Engineer: The target is a UPF0033 domain-containing protein from the Terrabacteria group: MTTVDAKGYSCPEPVIMLRKAMMAKDNEYTVLVDNTASRENVTRYAEHQGYTVSVSEADGVYTLICRK

The starting binder is a nanobody: QVQLQESGGGLVAAGGSLRLSCAASGNLSSIEAMGWYRQAPGKERELVASIFRSGYLMYADSVKGRFTISRDNAKNTVYLAMASLKPEDTAVYYCAAGSLLLFLLPEPPPDVPAYWGQGTQVTVSS

The two are predicted to dock like this:
Amino acid sequence: MTTVDAKGYSCPEPVIMLRKAMMAKDNEYTVLVDNTASRENVTRYAEHQGYTVSVSEADGVYTLICRK
Amino acid sequence: QVQLQESGGGLVAAGGSLRLSCAASGNLSSIEAMGWYRQAPGKERELVASIFRSGYLMYADSVKGRFTISRDNAKNTVYLAMASLKPEDTAVYYCAAGSLLLFLLPEPPPDVPAYWGQGTQVTVSS
């Protein structure tokens, strides 16, 4: 399992960070973002890569769990 | 509806420079990024450079240090300044605009919004 901490970044950087992590071809990624644009764009990217995304939120941080 | 108009292509000697322009018109509210692709004869189209709404820039490794992408928001125009041109840069250059996924996915699926210009020929003679 790989965690991508993208808090403090704006688009497109969280997507780029996830893309780089996905070069390892794991079945699960956890992505942390702190804004809704990044949440939406990371979700769309992960879904286009074949992952299902679950989202939770606490204290302004979105946790996106991307699973195949 | 978005329309893209490229200009600035032509014939140039190796080592020379060109600047391509891409003027965008229509409803640009959904455009998250713009950029340039190129396609040489007999080759697959490849991403050259992109500029995102935030100002973030990306370049293909083959053009880093030689090409510069920039934007004039008042004119809705994106530029590609090409320097130190090589014969292998010969291609039709296409302006593209749309979702940021257009520039980040290795093969964007059909449901990714995309607009394309008609292309402008760049020919670099040896």

With each chain numbered sequentially, how does it sit?

Analyst: The structures and binding effects here all come from computation, not measurement. The nanobody lies against a mostly helical surface. In CDR1, E32 forms a salt bridge with target R44. In CDR2, F52 and Y56 rest on target P12, with Y56 also reaching E13 and I16, while S54 hydrogen-bonds to the backbone of C11.

From CDR3, L100 touches target C11, P12 and N41, and L101 meets R44, Y45 and H48. L104 covers V15 and I16, and its backbone hydrogen-bonds to R19. L105 lies against Y45 and H48, and P109 against H48.

Engineer: If L100R were the only difference from this parent sequence, would binding remain the same?

Analyst: No, it is predicted to fall sharply. The leucine sat against target C11, P12 and N41, whereas the arginine variant has no reliable placement. A long, charged side chain probably cannot settle into this partly nonpolar spot.

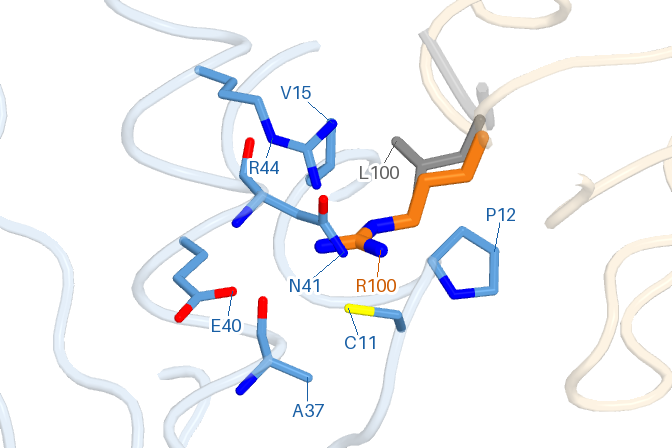
L100R is overlaid on the parent's pose near target C11, P12 and N41, with the old side chain gray, the new one orange and target residues blue. Here and below, any dashes link polar atoms that lie close in one sampled model; only those that persist from model to model count as bonds in the text.

Engineer: Is the variant with L104F, P109N and D111E predicted to be the better binder?

Analyst: No, it is predicted worse. F104 adds contacts with target P12 and Y45 but loses the backbone hydrogen bond to R19. N109 hydrogen-bonds to H48, and E111 gives up the aspartate's faint touch there. Binder L100 gains V15, while L101 loses R44 and L105 loses Y45. The larger ring may disturb its neighbours, though no change is isolated.

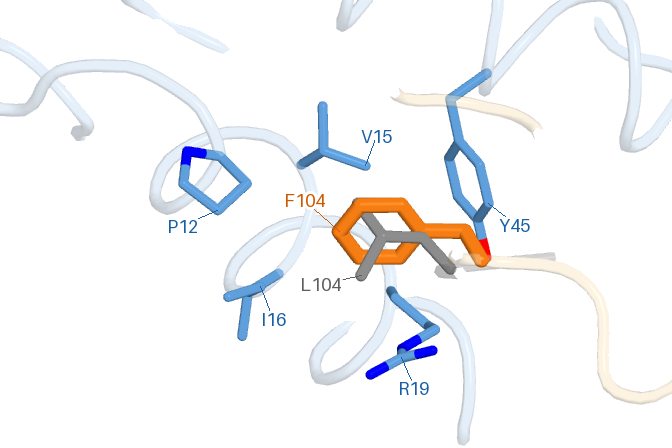
L104F is shown with target P12, V15, I16, R19 and Y45.

Engineer: Do S54I and L101I together damage binding?

Analyst: They do, and predicted binding suffers badly, with no trustworthy pose. Isoleucine lacks a hydroxyl for S54's bond to target C11, and at 101 its branch near the backbone may fit R44, Y45 and H48 poorly. Either could be responsible.

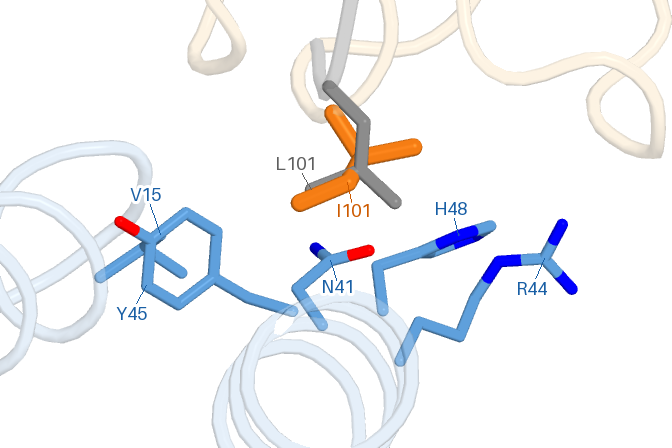
L101I is shown with target R44, Y45 and H48.

Engineer: Is L101F an improvement over the parent sequence?

Analyst: No, it is a predicted step backward. The ring keeps target R44 and Y45 but trades H48 for N41, and binder L100 loses C11. The extra bulk seems to unsettle the neighbouring fit.

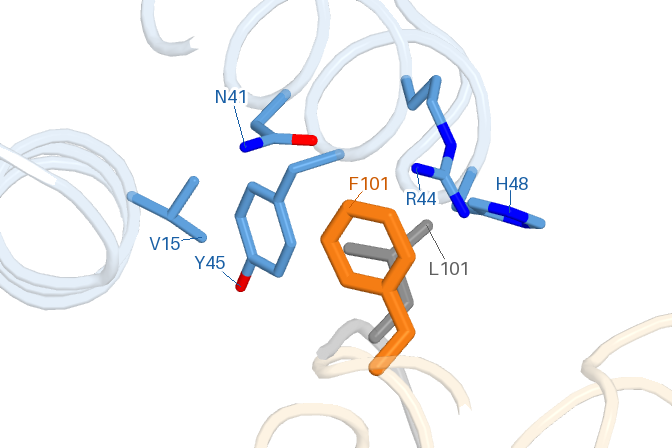
L101F is shown with target N41, R44, Y45 and H48.

Engineer: How do P106D and E107D affect recognition of the target?

Analyst: Predicted recognition improves, and this becomes the parent sequence. P106 only grazed target Q49, and neither aspartate has a lasting contact, so the contacts don't explain the gain. Replacing proline might let CDR3 adopt a more suitable shape.

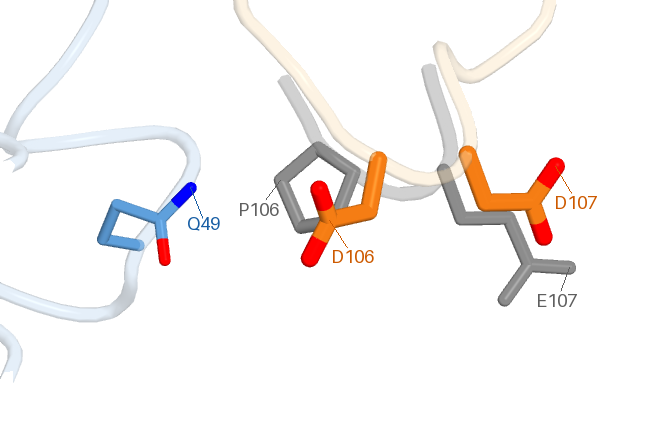
P106D and E107D are shown near target Q49.

Engineer: Rank L102F against the new parent sequence. Which binds more strongly?

Analyst: Neither, as they look equivalent in the prediction, so the parent stays. Position 102 makes no consistent target contact with either side chain. Binder L100 trades N41 for V15, and hydrogen bonds from E32 to target N41 and S54 to C11 disappear, apparently at little net cost.

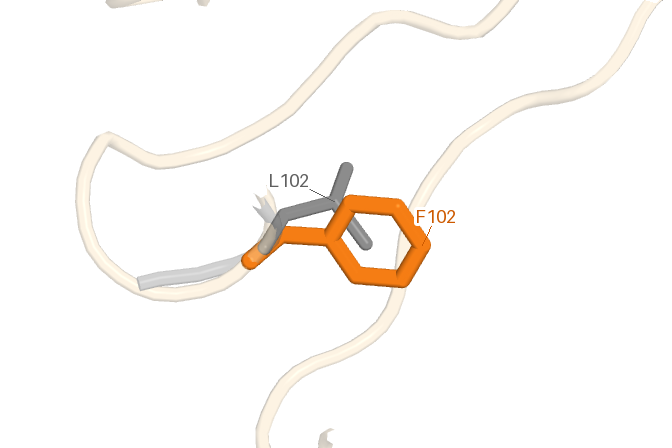
L102F is shown with no target residue close enough to draw.

Engineer: If L100V, L102F and V112S were the only differences, would binding remain the same?

Analyst: No, it is expected to increase, and all three are carried forward. The smaller V100 keeps the leucine's contacts with target C11, P12 and N41. F102 stays off the target, and S112 loses a marginal touch on H48. Binder L104 now reaches P12, and D107 forms hydrogen bonds to H48, including a backbone bond. Valine may let the loop sit closer, but the credit belongs to the set.

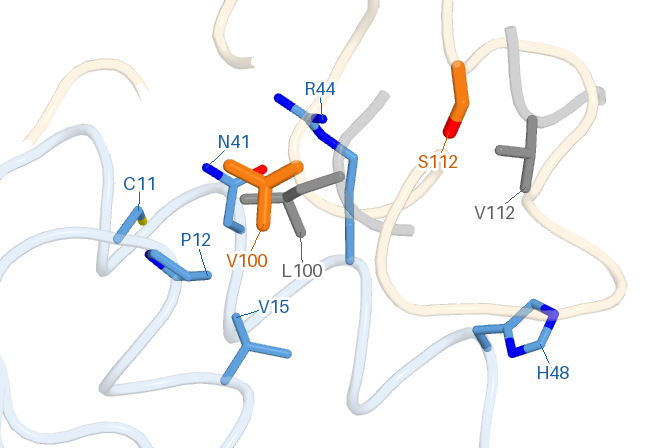
L100V and V112S are shown with target C11, P12, N41 and H48.

Engineer: Is a variant with F52K, Y56W and D107W predicted to bind better?

Analyst: No, far worse, and it cannot be placed with confidence. It alters both rings resting on target P12, making one a charged chain and enlarging the other, and removes the carboxylate near H48. Their separate costs are unknown.

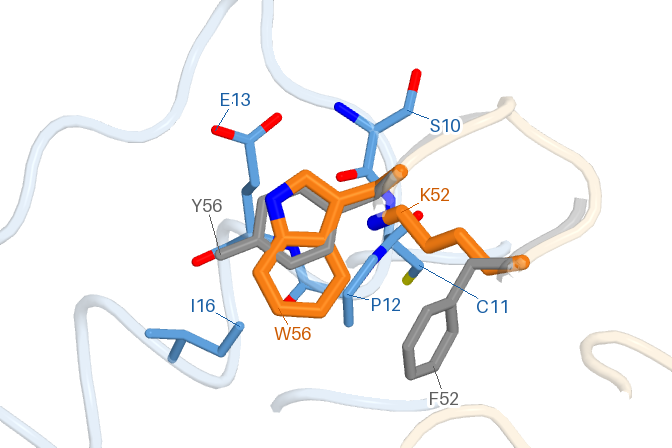
Y56W and F52K are overlaid on the parent's pose near target P12, E13 and I16.

Engineer: Assess whether F52Y with L105V damages binding.

Analyst: It does, severely in the prediction. Yet Y52 still meets target P12, V105 still meets Y45 and H48, and only binder L104's contact with P12 goes. An awkward hydroxyl or a shorter side chain could matter, but the contacts hardly explain so large a drop.

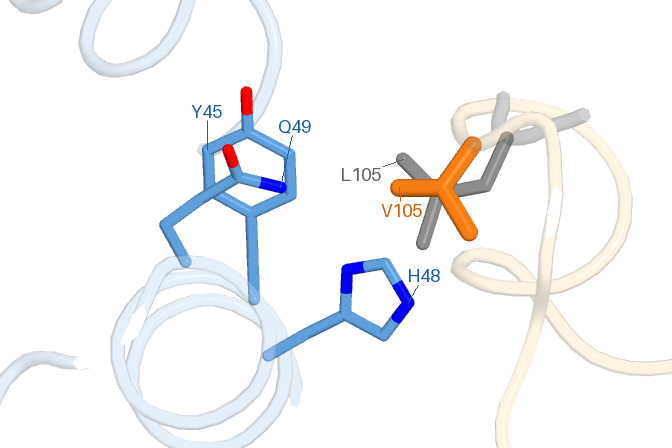
L105V is shown with target Y45, H48 and Q49.

Engineer: Are Y56F, L101F and P109S together an improvement?

Analyst: No, they are a large predicted step backward, leaving no dependable pose. In the parent, Y56 covers target P12, E13 and I16, L101 meets R44 and Y45, and P109 rests on H48. L101F is suspect from its earlier result, though losing the rigid proline could also contribute.

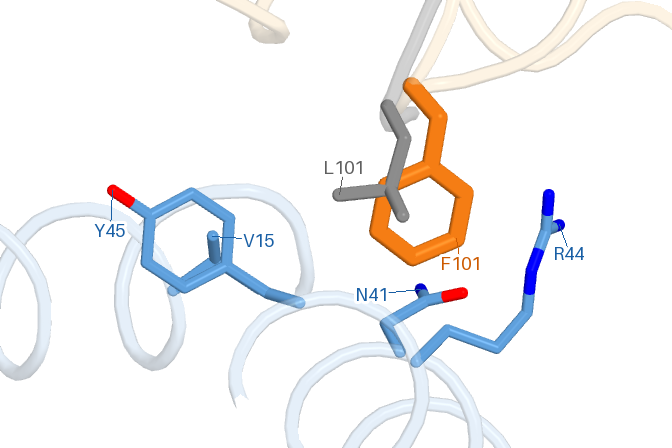
L101F is shown with target V15, N41, R44 and Y45.

Engineer: Can you help me understand what F52S does to recognition?

Analyst: Modelled recognition suffers greatly, and the binder has no convincing placement. Aromatic rings stack well against proline, and serine offers almost no surface to replace F52 on target P12. That contact probably anchors CDR2.

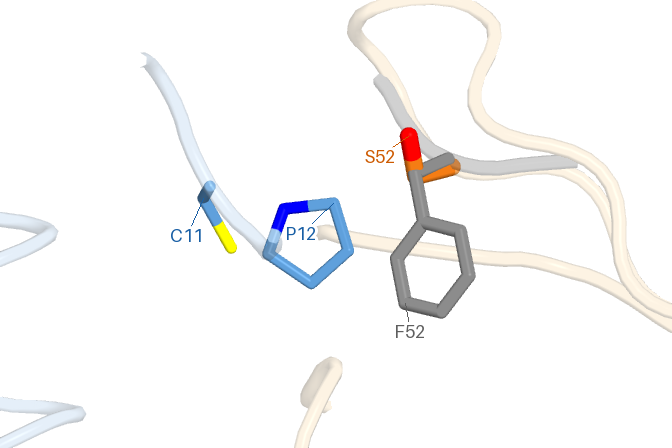
F52S is shown with target C11 and P12.

Engineer: Which ranks higher for binding, the parent sequence or Y56F with L101F?

Analyst: The parent is predicted to bind much more strongly. F56 keeps all the tyrosine's contacts, F101 adds target V15 and N41, and binder S112 gains a hydrogen bond to R44. However, V100 loses N41 and D107 loses a hydrogen bond to H48, so the new contacts may come at the expense of better ones.

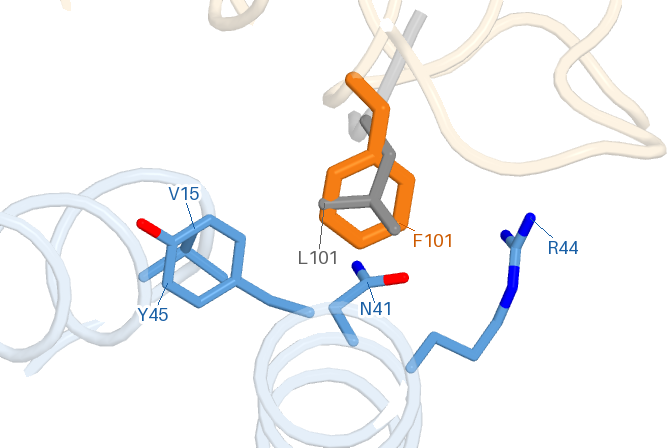
L101F is shown with target V15, N41, R44 and Y45.

Engineer: Would binding hold with L101F as the only change to this parent?

Analyst: No, computed binding drops steeply. The ring again spreads onto target V15 and N41, while binder V100 loses N41, L105 loses H48, and D107 loses a hydrogen bond to H48. This change alone is enough for a large loss, plausibly by crowding the rest of CDR3.

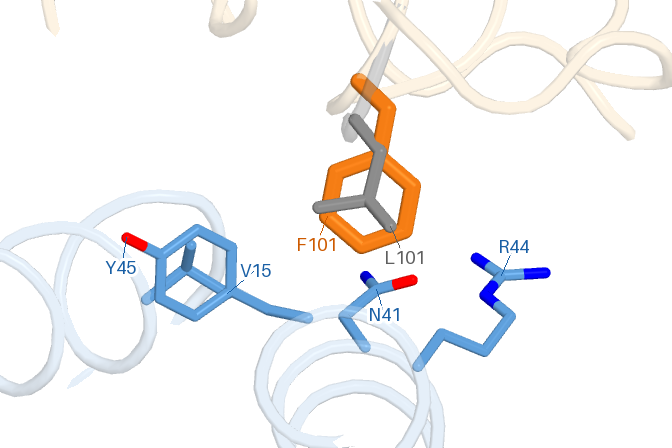
L101F alone is shown with target V15, N41, R44 and Y45.

Engineer: Is the P113F variant predicted to be the better binder?

Analyst: Yes, and it becomes the parent sequence. Neither residue at 113 holds a target contact. Binder L101 gains V15, while L105 loses H48 and D107 loses one hydrogen bond to it. The benefit may come indirectly through loop shape, since these contacts don't account for it.

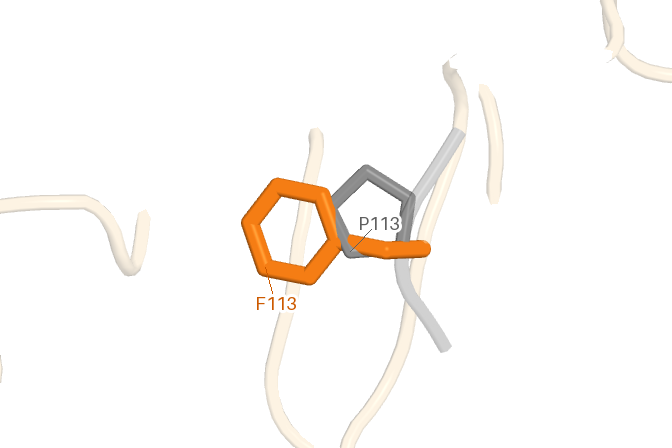
P113F is shown with no target residue close enough to draw.

Engineer: Does S54R with L105V damage binding?

Analyst: It does; predicted binding suffers. R54 leans on target S10 in place of the serine's hydrogen bond to C11, and V105 retains Y45. Both variants containing L105V fare poorly, but neither separates it from its companion change.

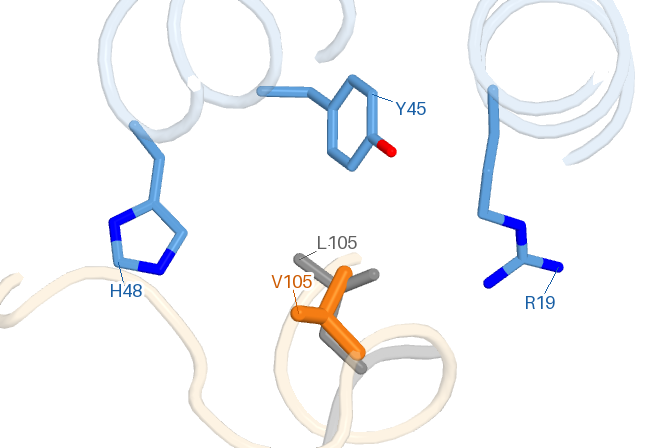
L105V is shown with target R19, Y45 and H48.

Engineer: Is Y56F by itself an improvement?

Analyst: No, it is predicted to be on par, so the parent keeps tyrosine. Phenylalanine covers the same target residues, P12, E13 and I16, suggesting that the ring does the work and the hydroxyl adds little.

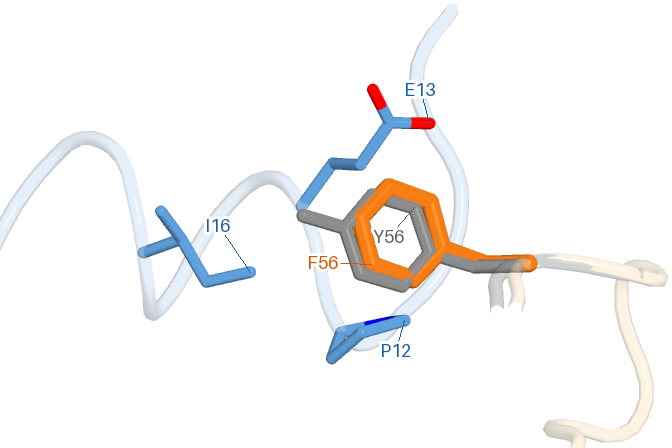
Y56F is shown with target P12, E13 and I16.

Engineer: What effect does E32S have on recognition?

Analyst: Predicted recognition suffers. In this parent E32 hydrogen-bonds to target N41, while serine makes no stable contact. It is probably too short to bridge the gap.

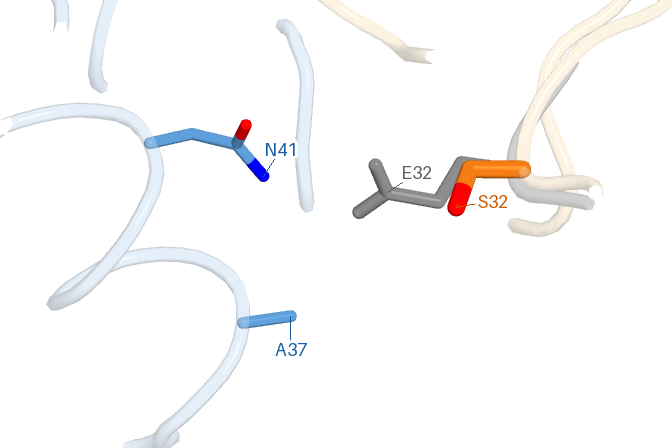
E32S is shown with target A37 and N41.

Engineer: Which design comes out best overall?

Analyst: The one carrying L100V, L102F, P106D, E107D, V112S and P113F, all in CDR3. It has a confidently modelled interface and is predicted to bind far better than the start: QVQLQESGGGLVAAGGSLRLSCAASGNLSSIEAMGWYRQAPGKERELVASIFRSGYLMYADSVKGRFTISRDNAKNTVYLAMASLKPEDTAVYYCAAGSVLFFLLDDPPPDSFAYWGQGTQVTVSS

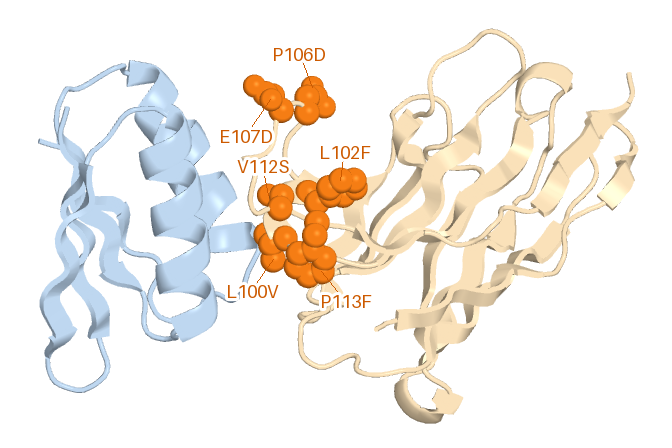
The final complex is shown with the target pale blue, the binder pale orange and the side chains that differ from the start as orange spheres.

Engineer: So what does this target want from a binder?

Analyst: The predictions favor nonpolar cover over target P12, V15, I16 and Y45. On the binder, that means phenylalanine at 52, tyrosine or phenylalanine at 56, a compact aliphatic residue such as valine at 100, and leucine at 101. Leucines at 104 and 105 and proline at 109 also belong to the best interface, though their replacements appear only in combinations.

Polar partners surround this patch in the final model: binder E32 with target N41, S54 with the C11 backbone, D107 with H48 through a backbone bond, and D111 in a salt bridge with R44. CDR3 positions that don't touch the target, such as 113, can also help.

The predictions argue against arginine at 100, phenylalanine at 101, and serine at 32 or 52. They favor side chains that fit alongside their neighbours over larger ones that merely touch more of the target.